# Mutating a nanobody against a maize dirigent protein

The target was a dirigent protein from Zea mays, or possibly one domain of it.

Target sequence: MAFYYAIALLGMLAVFSSGGNALDDNMLKTTVYIQQLPYQNQRGVAEGTAVISWYIKDGPGASANTIGHAEGLVILTDIARSSWLITTDLVFDGGSLAGSSLQVMGQHESSGQWSIMGGTGQFTMARGVIEYKTIQQDSSSRTFEICIYAYYTPMNGWKAGLALGDTGSKP

Starting nanobody (VHH, 116 residues): QVQLVESGGGLVQPGGRLRLSCAASGFPFSRLLMQWYRQSPGTERELVAAIGPSGRRTDYGDSVKGRFTISRDNAKTTVYLEMNSLKPEDTATYYCSAQYAGTTYWGRGTQVTVSS

Structure prediction before any mutation:
Amino acid sequence: MAFYYAIALLGMLAVFSSGGNALDDNMLKTTVYIQQLPYQNQRGVAEGTAVISWYIKDGPGASANTIGHAEGLVILTDIARSSWLITTDLVFDGGSLAGSSLQVMGQHESSGQWSIMGGTGQFTMARGVIEYKTIQQDSSSRTFEICIYAYYTPMNGWKAGLALGDTGSKP
Amino acid sequence: QVQLVESGGGLVQPGGRLRLSCAASGFPFSRLLMQWYRQSPGTERELVAAIGPSGRRTDYGDSVKGRFTISRDNAKTTVYLEMNSLKPEDTATYYCSAQYAGTTYWGRGTQVTVSS
């Protein structure tokens, strides 16, 4: 397996490096802001779990535009270390990105990194990392500065290929 | 607007006991992870005890295990620290902390002084 995969991968990499093909993913490097709200209705939610729906904004201030939402869970995993796991969709609302999302997971602290595990819409096949830090905290909320570093391959560049259940029929 | 108000600190002789209380408001208390920290002058704040939102899980700093007990009363929105067999080394400002979804809220602290 490894030998044949290595040969096939090298061939694919050579083709894609020359032409901006499917292996030459789109790159995203951008900064957005998440406003973590102090409390949301948690009716029926298990102890130590928070269901979240936070704003994604284009700037840190009160007059900044909402450009999406972080929708997901934050889960308490260690009471002494105060460890919390976040798993959330970053869903974008505007323009050509409307309805597109990034799937994100990691430790939820004052600062750190989250992994980009996937994406939908314009962010198909996304992977990467988010660097986040708290830039404001008051008695009820926090604002994170979120630096997104991602690669992705939009679906509208895909060509028809192997159909599931197909045994080699051709168009 | 989570508010935490500690009380019950004071001066006590070695071997004595105190009970600290921390009254919480401005948040559904049963959702909060509650902790007690302490800090002496010139030192970093250290964890003393922690209690999960329902009260079923507790944990303690090594120097206080067996002497201190954390508890909570969710109907009264209050967390307690029962301190027994107090030592001069326990002299510190004791802070109540509440946490929800990675956000930390602090009380203003209450002084405990253990001296002969």
């Amino acid at each position: 397996m490894a030998f044949y995969y290595a040969i096939a991968l090298l061939g694919m990499l050579a083709v894609f490096s020359s032409g901006g093909n499917a292996l030459d993913d789109n790159m995203l490097k951008t900064t957005v802001y998440i406003q973590q709200l102090p409390y949301q209705n948690q009716r029926g939610v298990a102890e130590g779990t928070a269901v979240i729906s936070w704003y994604i904004k284009d700037g840190p201030g009160a007059s900044a535009n909402t450009i999406g939402h972080a929708e997901g869970l934050v889960i308490l995993t260690d009471i002494a270390r105060s460890s919390w796991l976040i798993t959330t969709d970053l869903v974008f609302d505007g323009g050509s990105l409307a309805g597109s999302s990034l799937q994100v997971m990691g430790q939820h602290e004052s600062s750190g990194q989250w992994s980009i595990m996937g994406g939908t819409g314009q962010f198909t096949m996304a992977r990467g990392v988010i660097e986040y830090k708290t830039i404001q905290q008051d008695s009820s909320s926090r604002t994170f500065e979120i630096c997104i570093y991602a690669y992705y391959t939009p679906m509208n560049g895909w060509k028809a290929g192997l159909a599931l259940g197909d045994t080699g029929s051709k168009p | 607007q989570v508010q935490l108000v500690e009380s019950g600190g004071g001066l006590v002789q070695p071997g004595g006991r105190l009970r600290l209380s921390c009254a919480a408001s401005g948040f559904p208390f049963s959702r909060l992870l509650m902790q007690w920290y302490r800090q002496s002058p010139g030192t970093e704040r250290e964890l003393v005890a922690a209690i999960g939102p329902s009260g079923r899980r507790t944990d303690y700093g090594d120097s206080v295990k067996g002497r201190f007990t954390i508890s909570r009363d969710n109907a009264k929105t209050t967390v307690y620290l029962e301190m027994n067999s107090l030592k001069p080394e326990d002299t510190a400002t004791y802070y109540c902390s509440a946490q929800y979804a990675g956000t930390t809220y602090w009380g203003r602290g209450t002084q405990v002084t253990v001296s002969s």

The site combined strands, carrying target residues such as V74, L76, W84 and R142, with loops carrying P38, Y39, E47 and I79. Initially, the nanobody's CDR1 lay against Y39 and the stretch from L76 to S82, CDR2 against E47 and I79, and CDR3 near Q36 and R142. Numbering runs sequentially along each chain rather than following an antibody scheme.

All structures and binding effects here were computed, and would need confirming by experiment. Each round mutated the incumbent, the best nanobody so far.

## Round 1: L32Y+T103W

After L32Y+T103W, predicted affinity was higher, and the variant became the incumbent. In CDR3, T103 had hydrogen-bonded to the target's Q36. Tryptophan instead packed against Q36, Q137, S140, S141 and R142 and bonded to the D138 backbone, plausibly because its broad ring offers both surface and a hydrogen-bond donor. In CDR1, L32 had lacked steady contact, and tyrosine only grazed the target's S139. Tryptophan seemed the likelier contributor, though neither mutation was isolated.

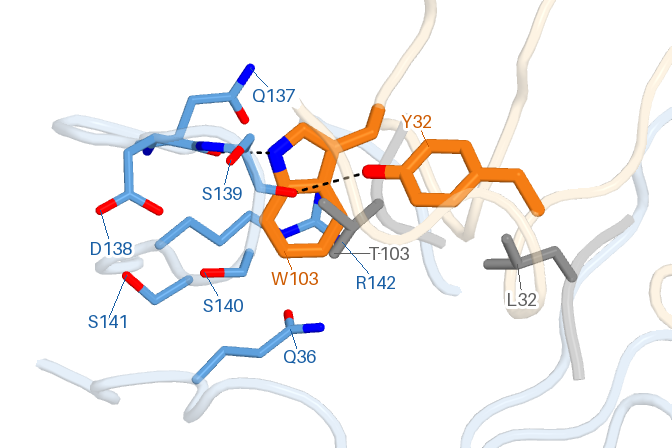
T103W and L32Y by target Q36 and Q137 to R142, with old side chains gray, new ones orange and target residues blue. The close-ups each come from a single predicted structure, whose polar contacts are dashed; the text goes by what most predictions agree on, which may be fewer bonds.

## Round 2: L33Y+Y100Q

With L33Y+Y100Q in place, the nanobody was predicted to bind far more loosely, so both were discarded. CDR1's L33 had nestled against target L76, I79 and S82, and CDR3's Y100 against target W84. The variant could not be placed reliably, leaving its contacts unknown. Crowding at 33 or losing the ring at 100 might have been responsible.

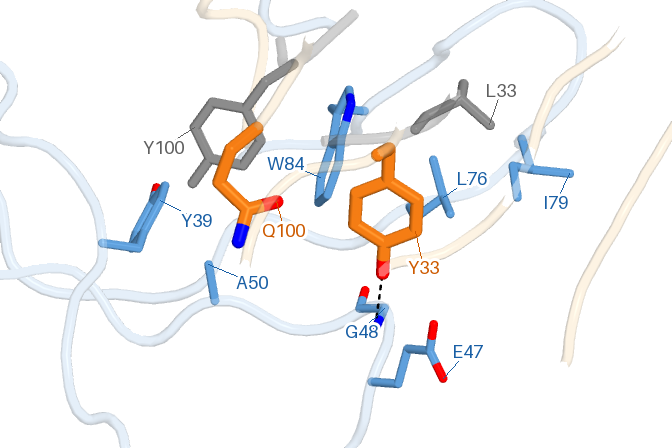
L33Y and Y100Q with target Y39, E47, L76, I79 and W84.

## Round 3: F27Y+I51Y

F27Y+I51Y versus the incumbent: predicted binding was about the same, and the incumbent stayed. CDR1's F27 had only brushed target S139, and CDR2's I51 target I79. Neither tyrosine made steady contact, suggesting that these positions contributed little directly.

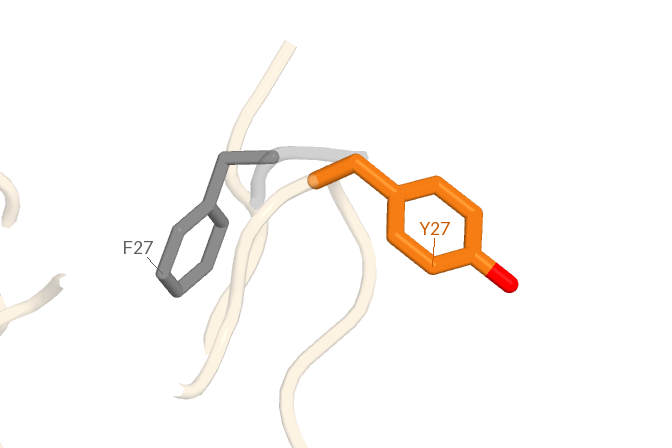
F27Y, with the old binder laid onto the new pose and no target residue close enough to draw.

## Round 4: P53F

Variant P53F behaved as a severely compromised binder in the prediction and was dropped. CDR2's proline had packed against target E47 and L76. Phenylalanine kept both, reached G48 and added a backbone hydrogen bond to E47, so the contacts did not explain the loss. Proline's rigidity may have helped shape the loop.

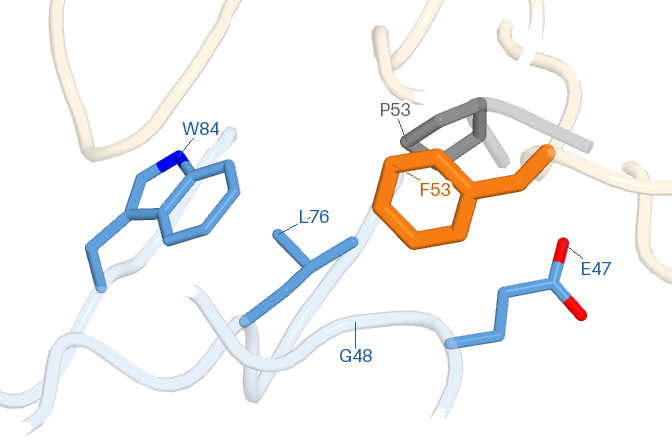
P53F beside target E47, G48, L76 and W84.

## Round 5: S54F+G102Q

After S54F+G102Q, computed affinity was lower, and neither was kept. CDR2's serine had hydrogen-bonded to target E47; phenylalanine, lacking a hydroxyl, could bond only through its backbone. CDR3's G102 had lightly touched target H108 to S110 and R142, whereas glutamine packed against E109 and bonded to the S82 backbone. Losing a hydroxyl beside a carboxylate was one possible cost.

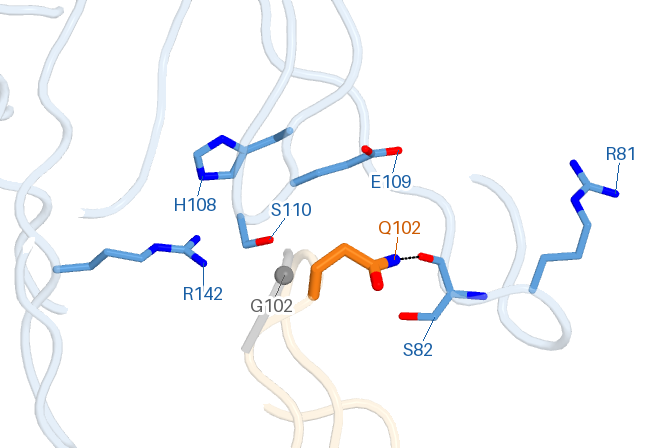
G102Q among target S82, H108, E109, S110 and R142.

## Round 6: G52V

Once G52V was introduced, modelled binding was much looser, and glycine stayed. This CDR2 residue had scarcely met target E47 and I79, while valine packed against both. However, the binder's Q35 lost its bond to the target's A80 backbone, and binder D59 sat near the like-charged target D78. A branched side chain may have displaced the loop.

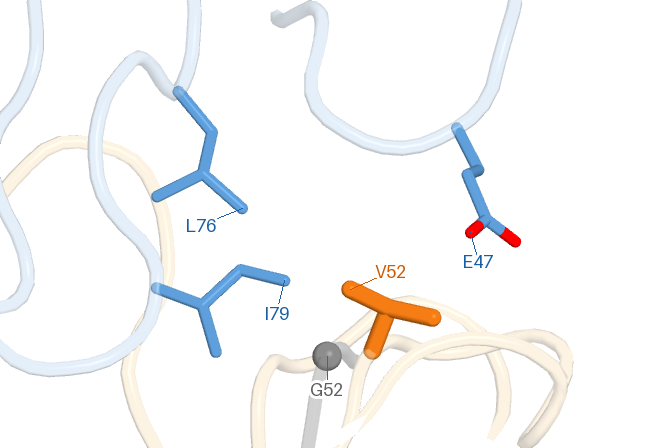
G52V next to target E47, L76 and I79.

## Round 7: A101L

A101L versus the incumbent: the variant was predicted to bind tighter and took its place. At this CDR3 position, alanine had touched target W84 and H108. Leucine packed against A50, V74 and W84, kept the backbone bond to R142 and added one to Q36. It probably filled a hydrophobic pocket that alanine had left partly empty. The binder's Y32 also now packed against and hydrogen-bonded to target Y39.

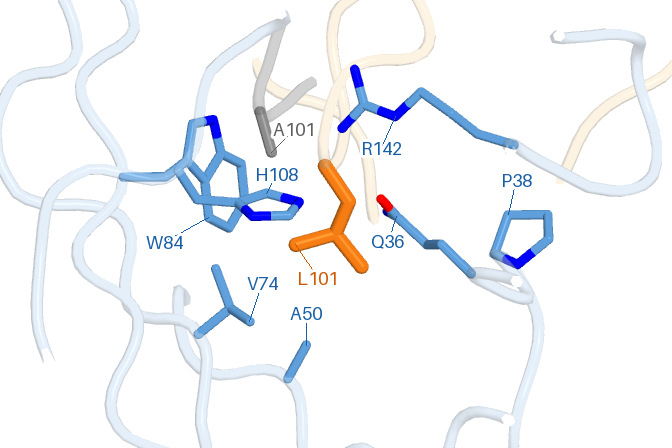
A101L among target Q36, A50, V74, W84, H108 and R142.

## Round 8: P28E

Variant P28E was modelled as a weaker binder and was set aside. CDR1's proline had rested on target Y39, which glutamate hardly reached, and the binder's Y32 lost its hold on Y39 too. A compact nonpolar ring apparently suited that aromatic surface better than a flexible, charged chain.

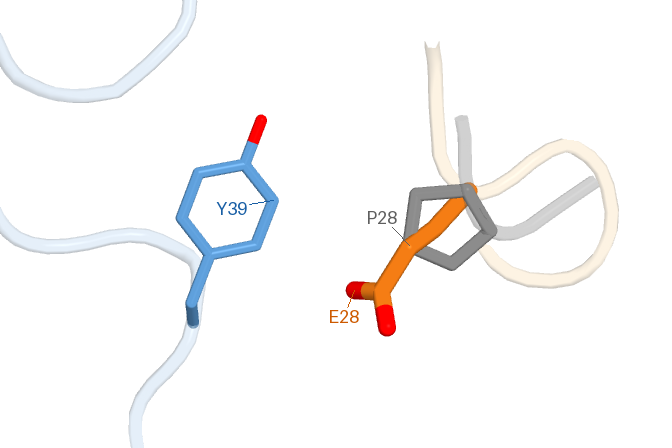
P28E beside target Y39.

## Round 9: Q99N+G102A

After Q99N+G102A, both in CDR3, predicted affinity was higher, and the pair was carried forward. Asparagine retained glutamine's packing on target S82 and hydrogen bond to W84, but no longer packed on W84. Alanine added packing against target E109, and the backbone bond at 102 moved from target Q137 to R142. Binder Y100 and L101 both gained contact with target P38. The loop may have settled more snugly, though the credit could not be divided.

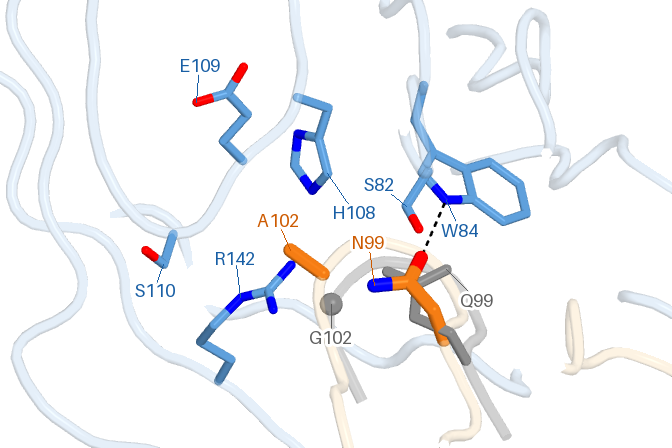
G102A and Q99N with target S82, W84, E109 and R142.

## Round 10: N99S

With N99S, the nanobody was expected to bind about as before, so asparagine remained. Serine gave up the packing on target S82 and the hydrogen bond to W84, only skimming both. Those contacts were evidently dispensable or offset elsewhere.

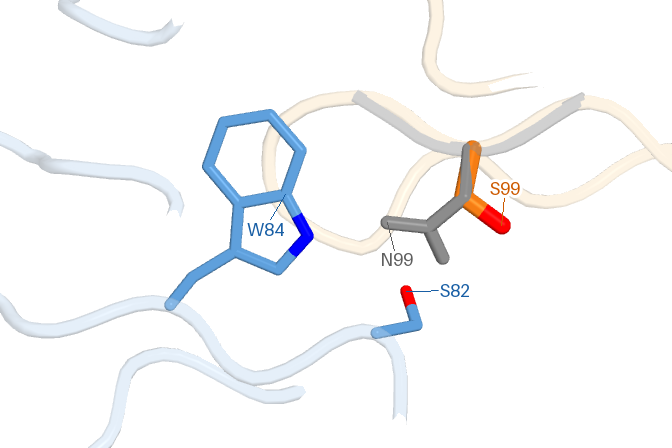
N99S near target S82 and W84.

## Round 11: Y100I

Y100I versus the incumbent: predicted binding was far weaker, and the mutation was rejected. CDR3's tyrosine had packed against target P38, Y39, A50 and W84 and hydrogen-bonded to the P38 backbone. Isoleucine merely grazed Q36. Hydrophobicity alone seemed insufficient without tyrosine's reach, flat ring and hydroxyl.

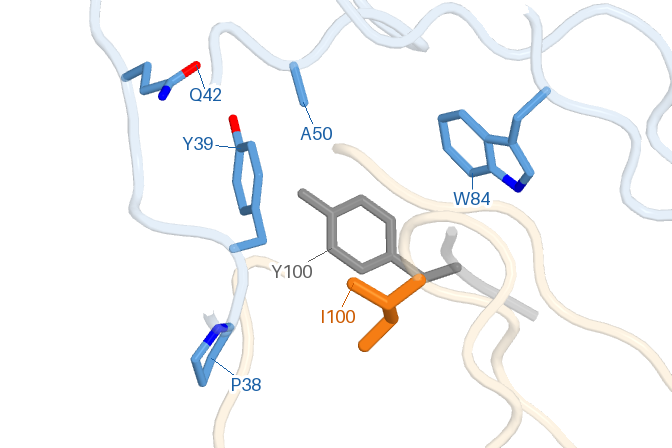
Y100I with target P38, Y39, Q42, A50 and W84.

## Round 12: Y32W+Y100K

Variant Y32W+Y100K was predicted to be a much poorer binder and was discarded. Tryptophan at 32 lost tyrosine's packing and hydrogen bond with target Y39. Lysine at 100 still lay against target Y39 and W84 but lost P38 and A50. Either change could have weakened the aromatic cluster.

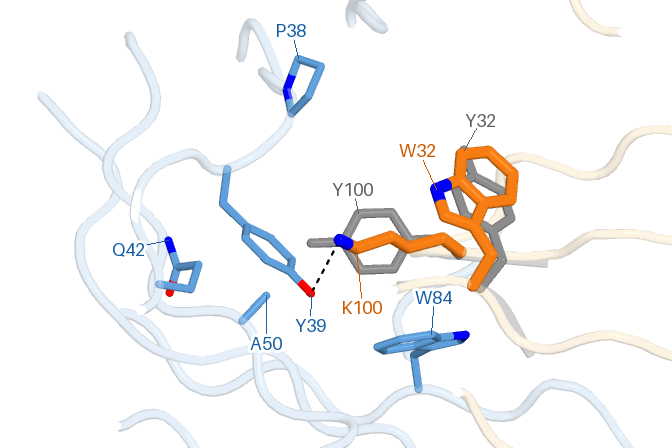
Y100K and Y32W with target P38, Y39, A50 and W84.

## Round 13: G52A+Y100D

After G52A+Y100D, computed affinity was far lower, and the incumbent stood. Alanine at 52, like glycine, only brushed target E47 and I79. Aspartate at 100 replaced tyrosine's extensive packing with faint contacts to target Q36, Y39 and W84. A short, charged group probably suited this largely nonpolar patch poorly, although alanine may also have contributed.

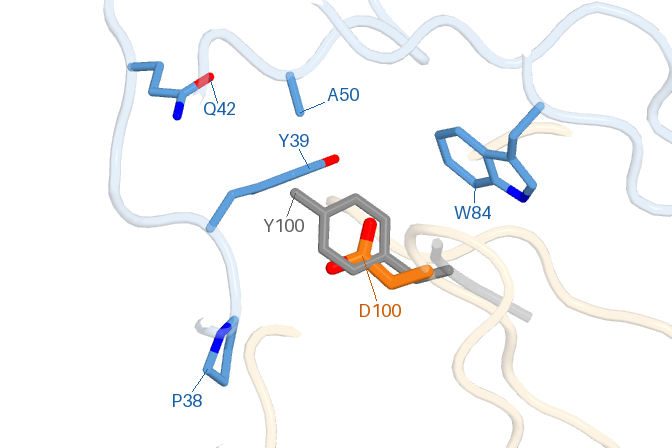
Y100D near target P38, Y39, A50 and W84.

## Round 14: A102G+W103T

Once A102G+W103T restored these starting residues, predicted binding was looser, so the reversal was not kept. Glycine held the backbone bond to target R142 but lost E109. Threonine bonded to R142, surrendering tryptophan's packing on target P38, Q137, S141 and R142 and its bond to D138. This supported the incumbent's pair without separating their contributions.

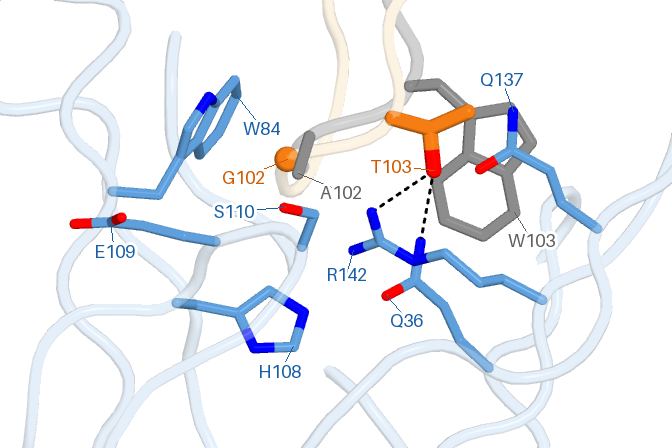
W103T and A102G with target Q36, E109, Q137 and R142.

## Round 15: P28S+L101F

P28S+L101F versus the incumbent: the variant was computed to bind more weakly and was dropped. Serine at 28 lost proline's contact with target Y39. Leucine at 101 had packed against target P38, A50, W54, V74 and W84; phenylalanine exchanged A50 for H108 and lost the backbone bond to R142. Either mutation could have accounted for the decline.

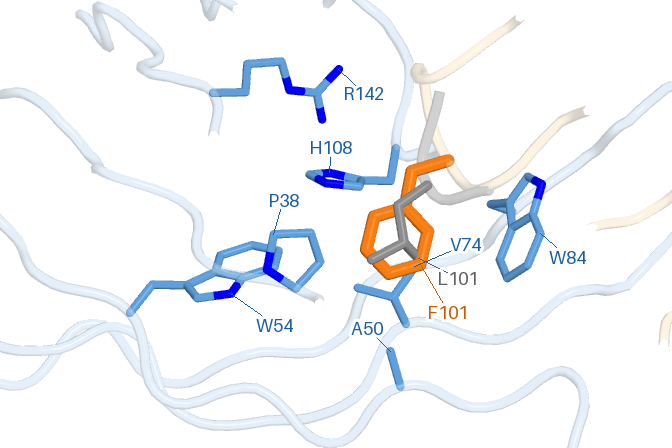
L101F among target P38, A50, W54, V74, W84, H108 and R142.

## Round 16: S54Y+Y105R

Variant S54Y+Y105R behaved as a compromised binder in the prediction and was not retained. Tyrosine at 54 still packed against target E47 but lost serine's hydrogen bonds to it. At CDR3 position 105, both tyrosine and arginine only skimmed target S139. Suspicion therefore fell on position 54, though binder Y32 also lost target Y39.

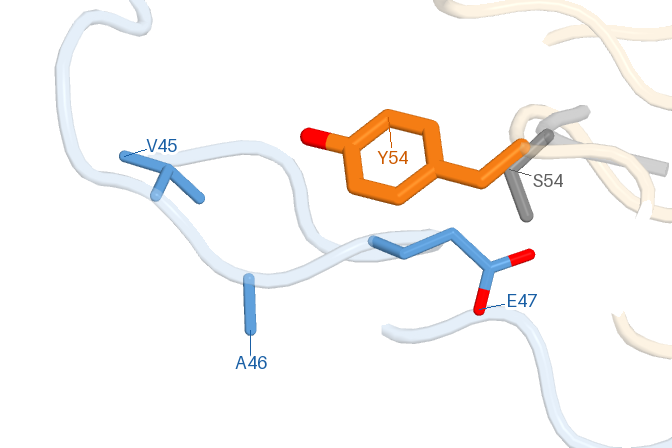
S54Y beside target V45, A46 and E47.

## Round 17: L101W+Y105Q

After L101W+Y105Q, predicted affinity was much lower, and both were rejected. Tryptophan kept leucine's packing partners and added target H108 but, like phenylalanine, lost the backbone bond to R142. Glutamine at 105 gave up only a faint touch on target S139. An oversized ring may have pushed the CDR3 backbone out of position.

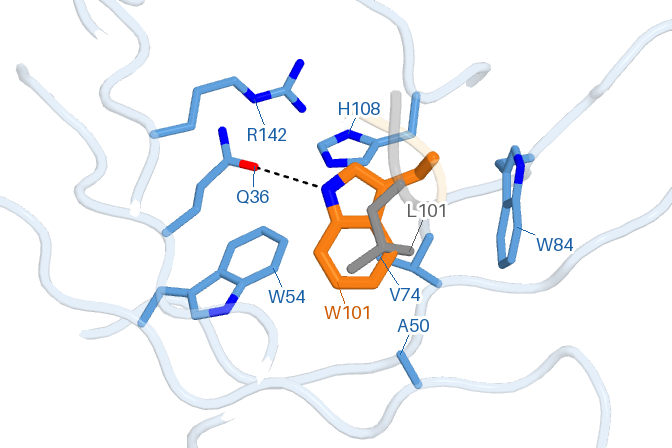
L101W among target A50, W54, V74, W84, H108 and R142.

## Round 18: A50V+D59M

With A50V+D59M in CDR2, modelled binding was far looser, and the incumbent remained. Valine, like alanine, packed against target I79. Methionine removed the like-charge pairing with target D78 and shifted its packing from I79 to A80. However, binder Q35 lost its bonds to the target's I79 and A80 backbone, perhaps because the added bulk held that loop away.

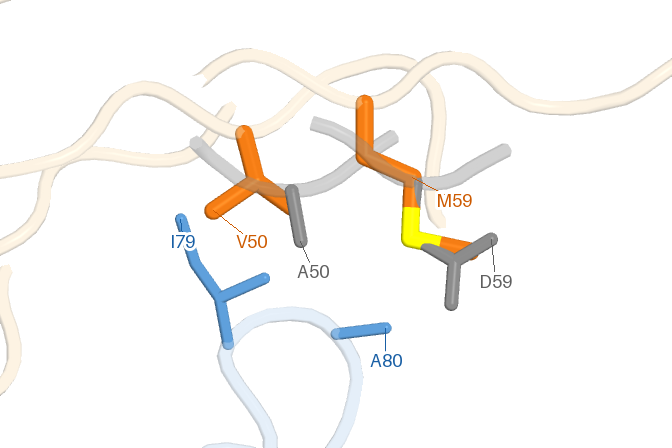
D59M and A50V beside target I79 and A80.

## The final design

The best design, from round 9, carried L32Y+Q99N+A101L+G102A+T103W. It was predicted to bind far better than the starting nanobody, with a confidently modelled interface.

Final sequence: QVQLVESGGGLVQPGGRLRLSCAASGFPFSRYLMQWYRQSPGTERELVAAIGPSGRRTDYGDSVKGRFTISRDNAKTTVYLEMNSLKPEDTATYYCSANYLAWTYWGRGTQVTVSS

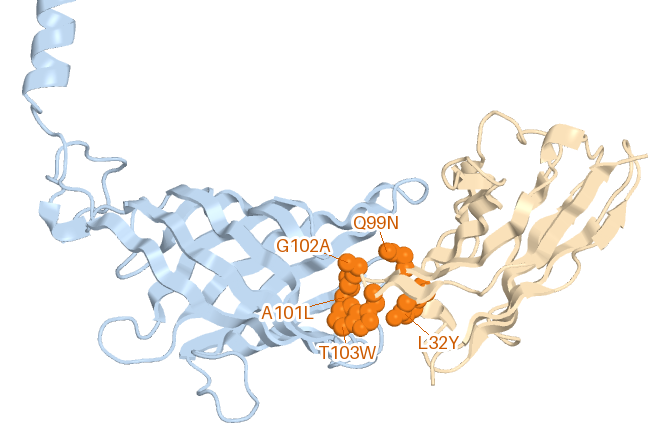
The final complex, with the target pale blue, the binder pale orange and side chains differing from the start as orange spheres.

## What this target wants from a binder

The predictions favored an interface centered on CDR3: tyrosine at 100 against target P38, Y39 and W84, and leucine at 101 in the pocket around target A50, W54 and V74. Alanine at 102 and tryptophan at 103, both near target R142, were also favored, though tested only in combinations. Position 99 accepted asparagine or serine.

Around that core, the favored binder placed P28 and Y32 against target Y39, L33 against L76 and I79, and Q35 on the backbone of I79 and A80. In CDR2 it kept G52, P53 and a small hydrogen-bonding serine at 54 beside target E47.

The predictions argued against replacing the binder's Y100 or P28 and against adding bulk at 52 or 53. Less certainly, since these came in paired mutations, they disfavored aromatic rings at 33, 54 or 101 and larger residues at 50 and 59. Extra contact often came with weaker predicted binding, particularly where existing hydrogen bonds were lost.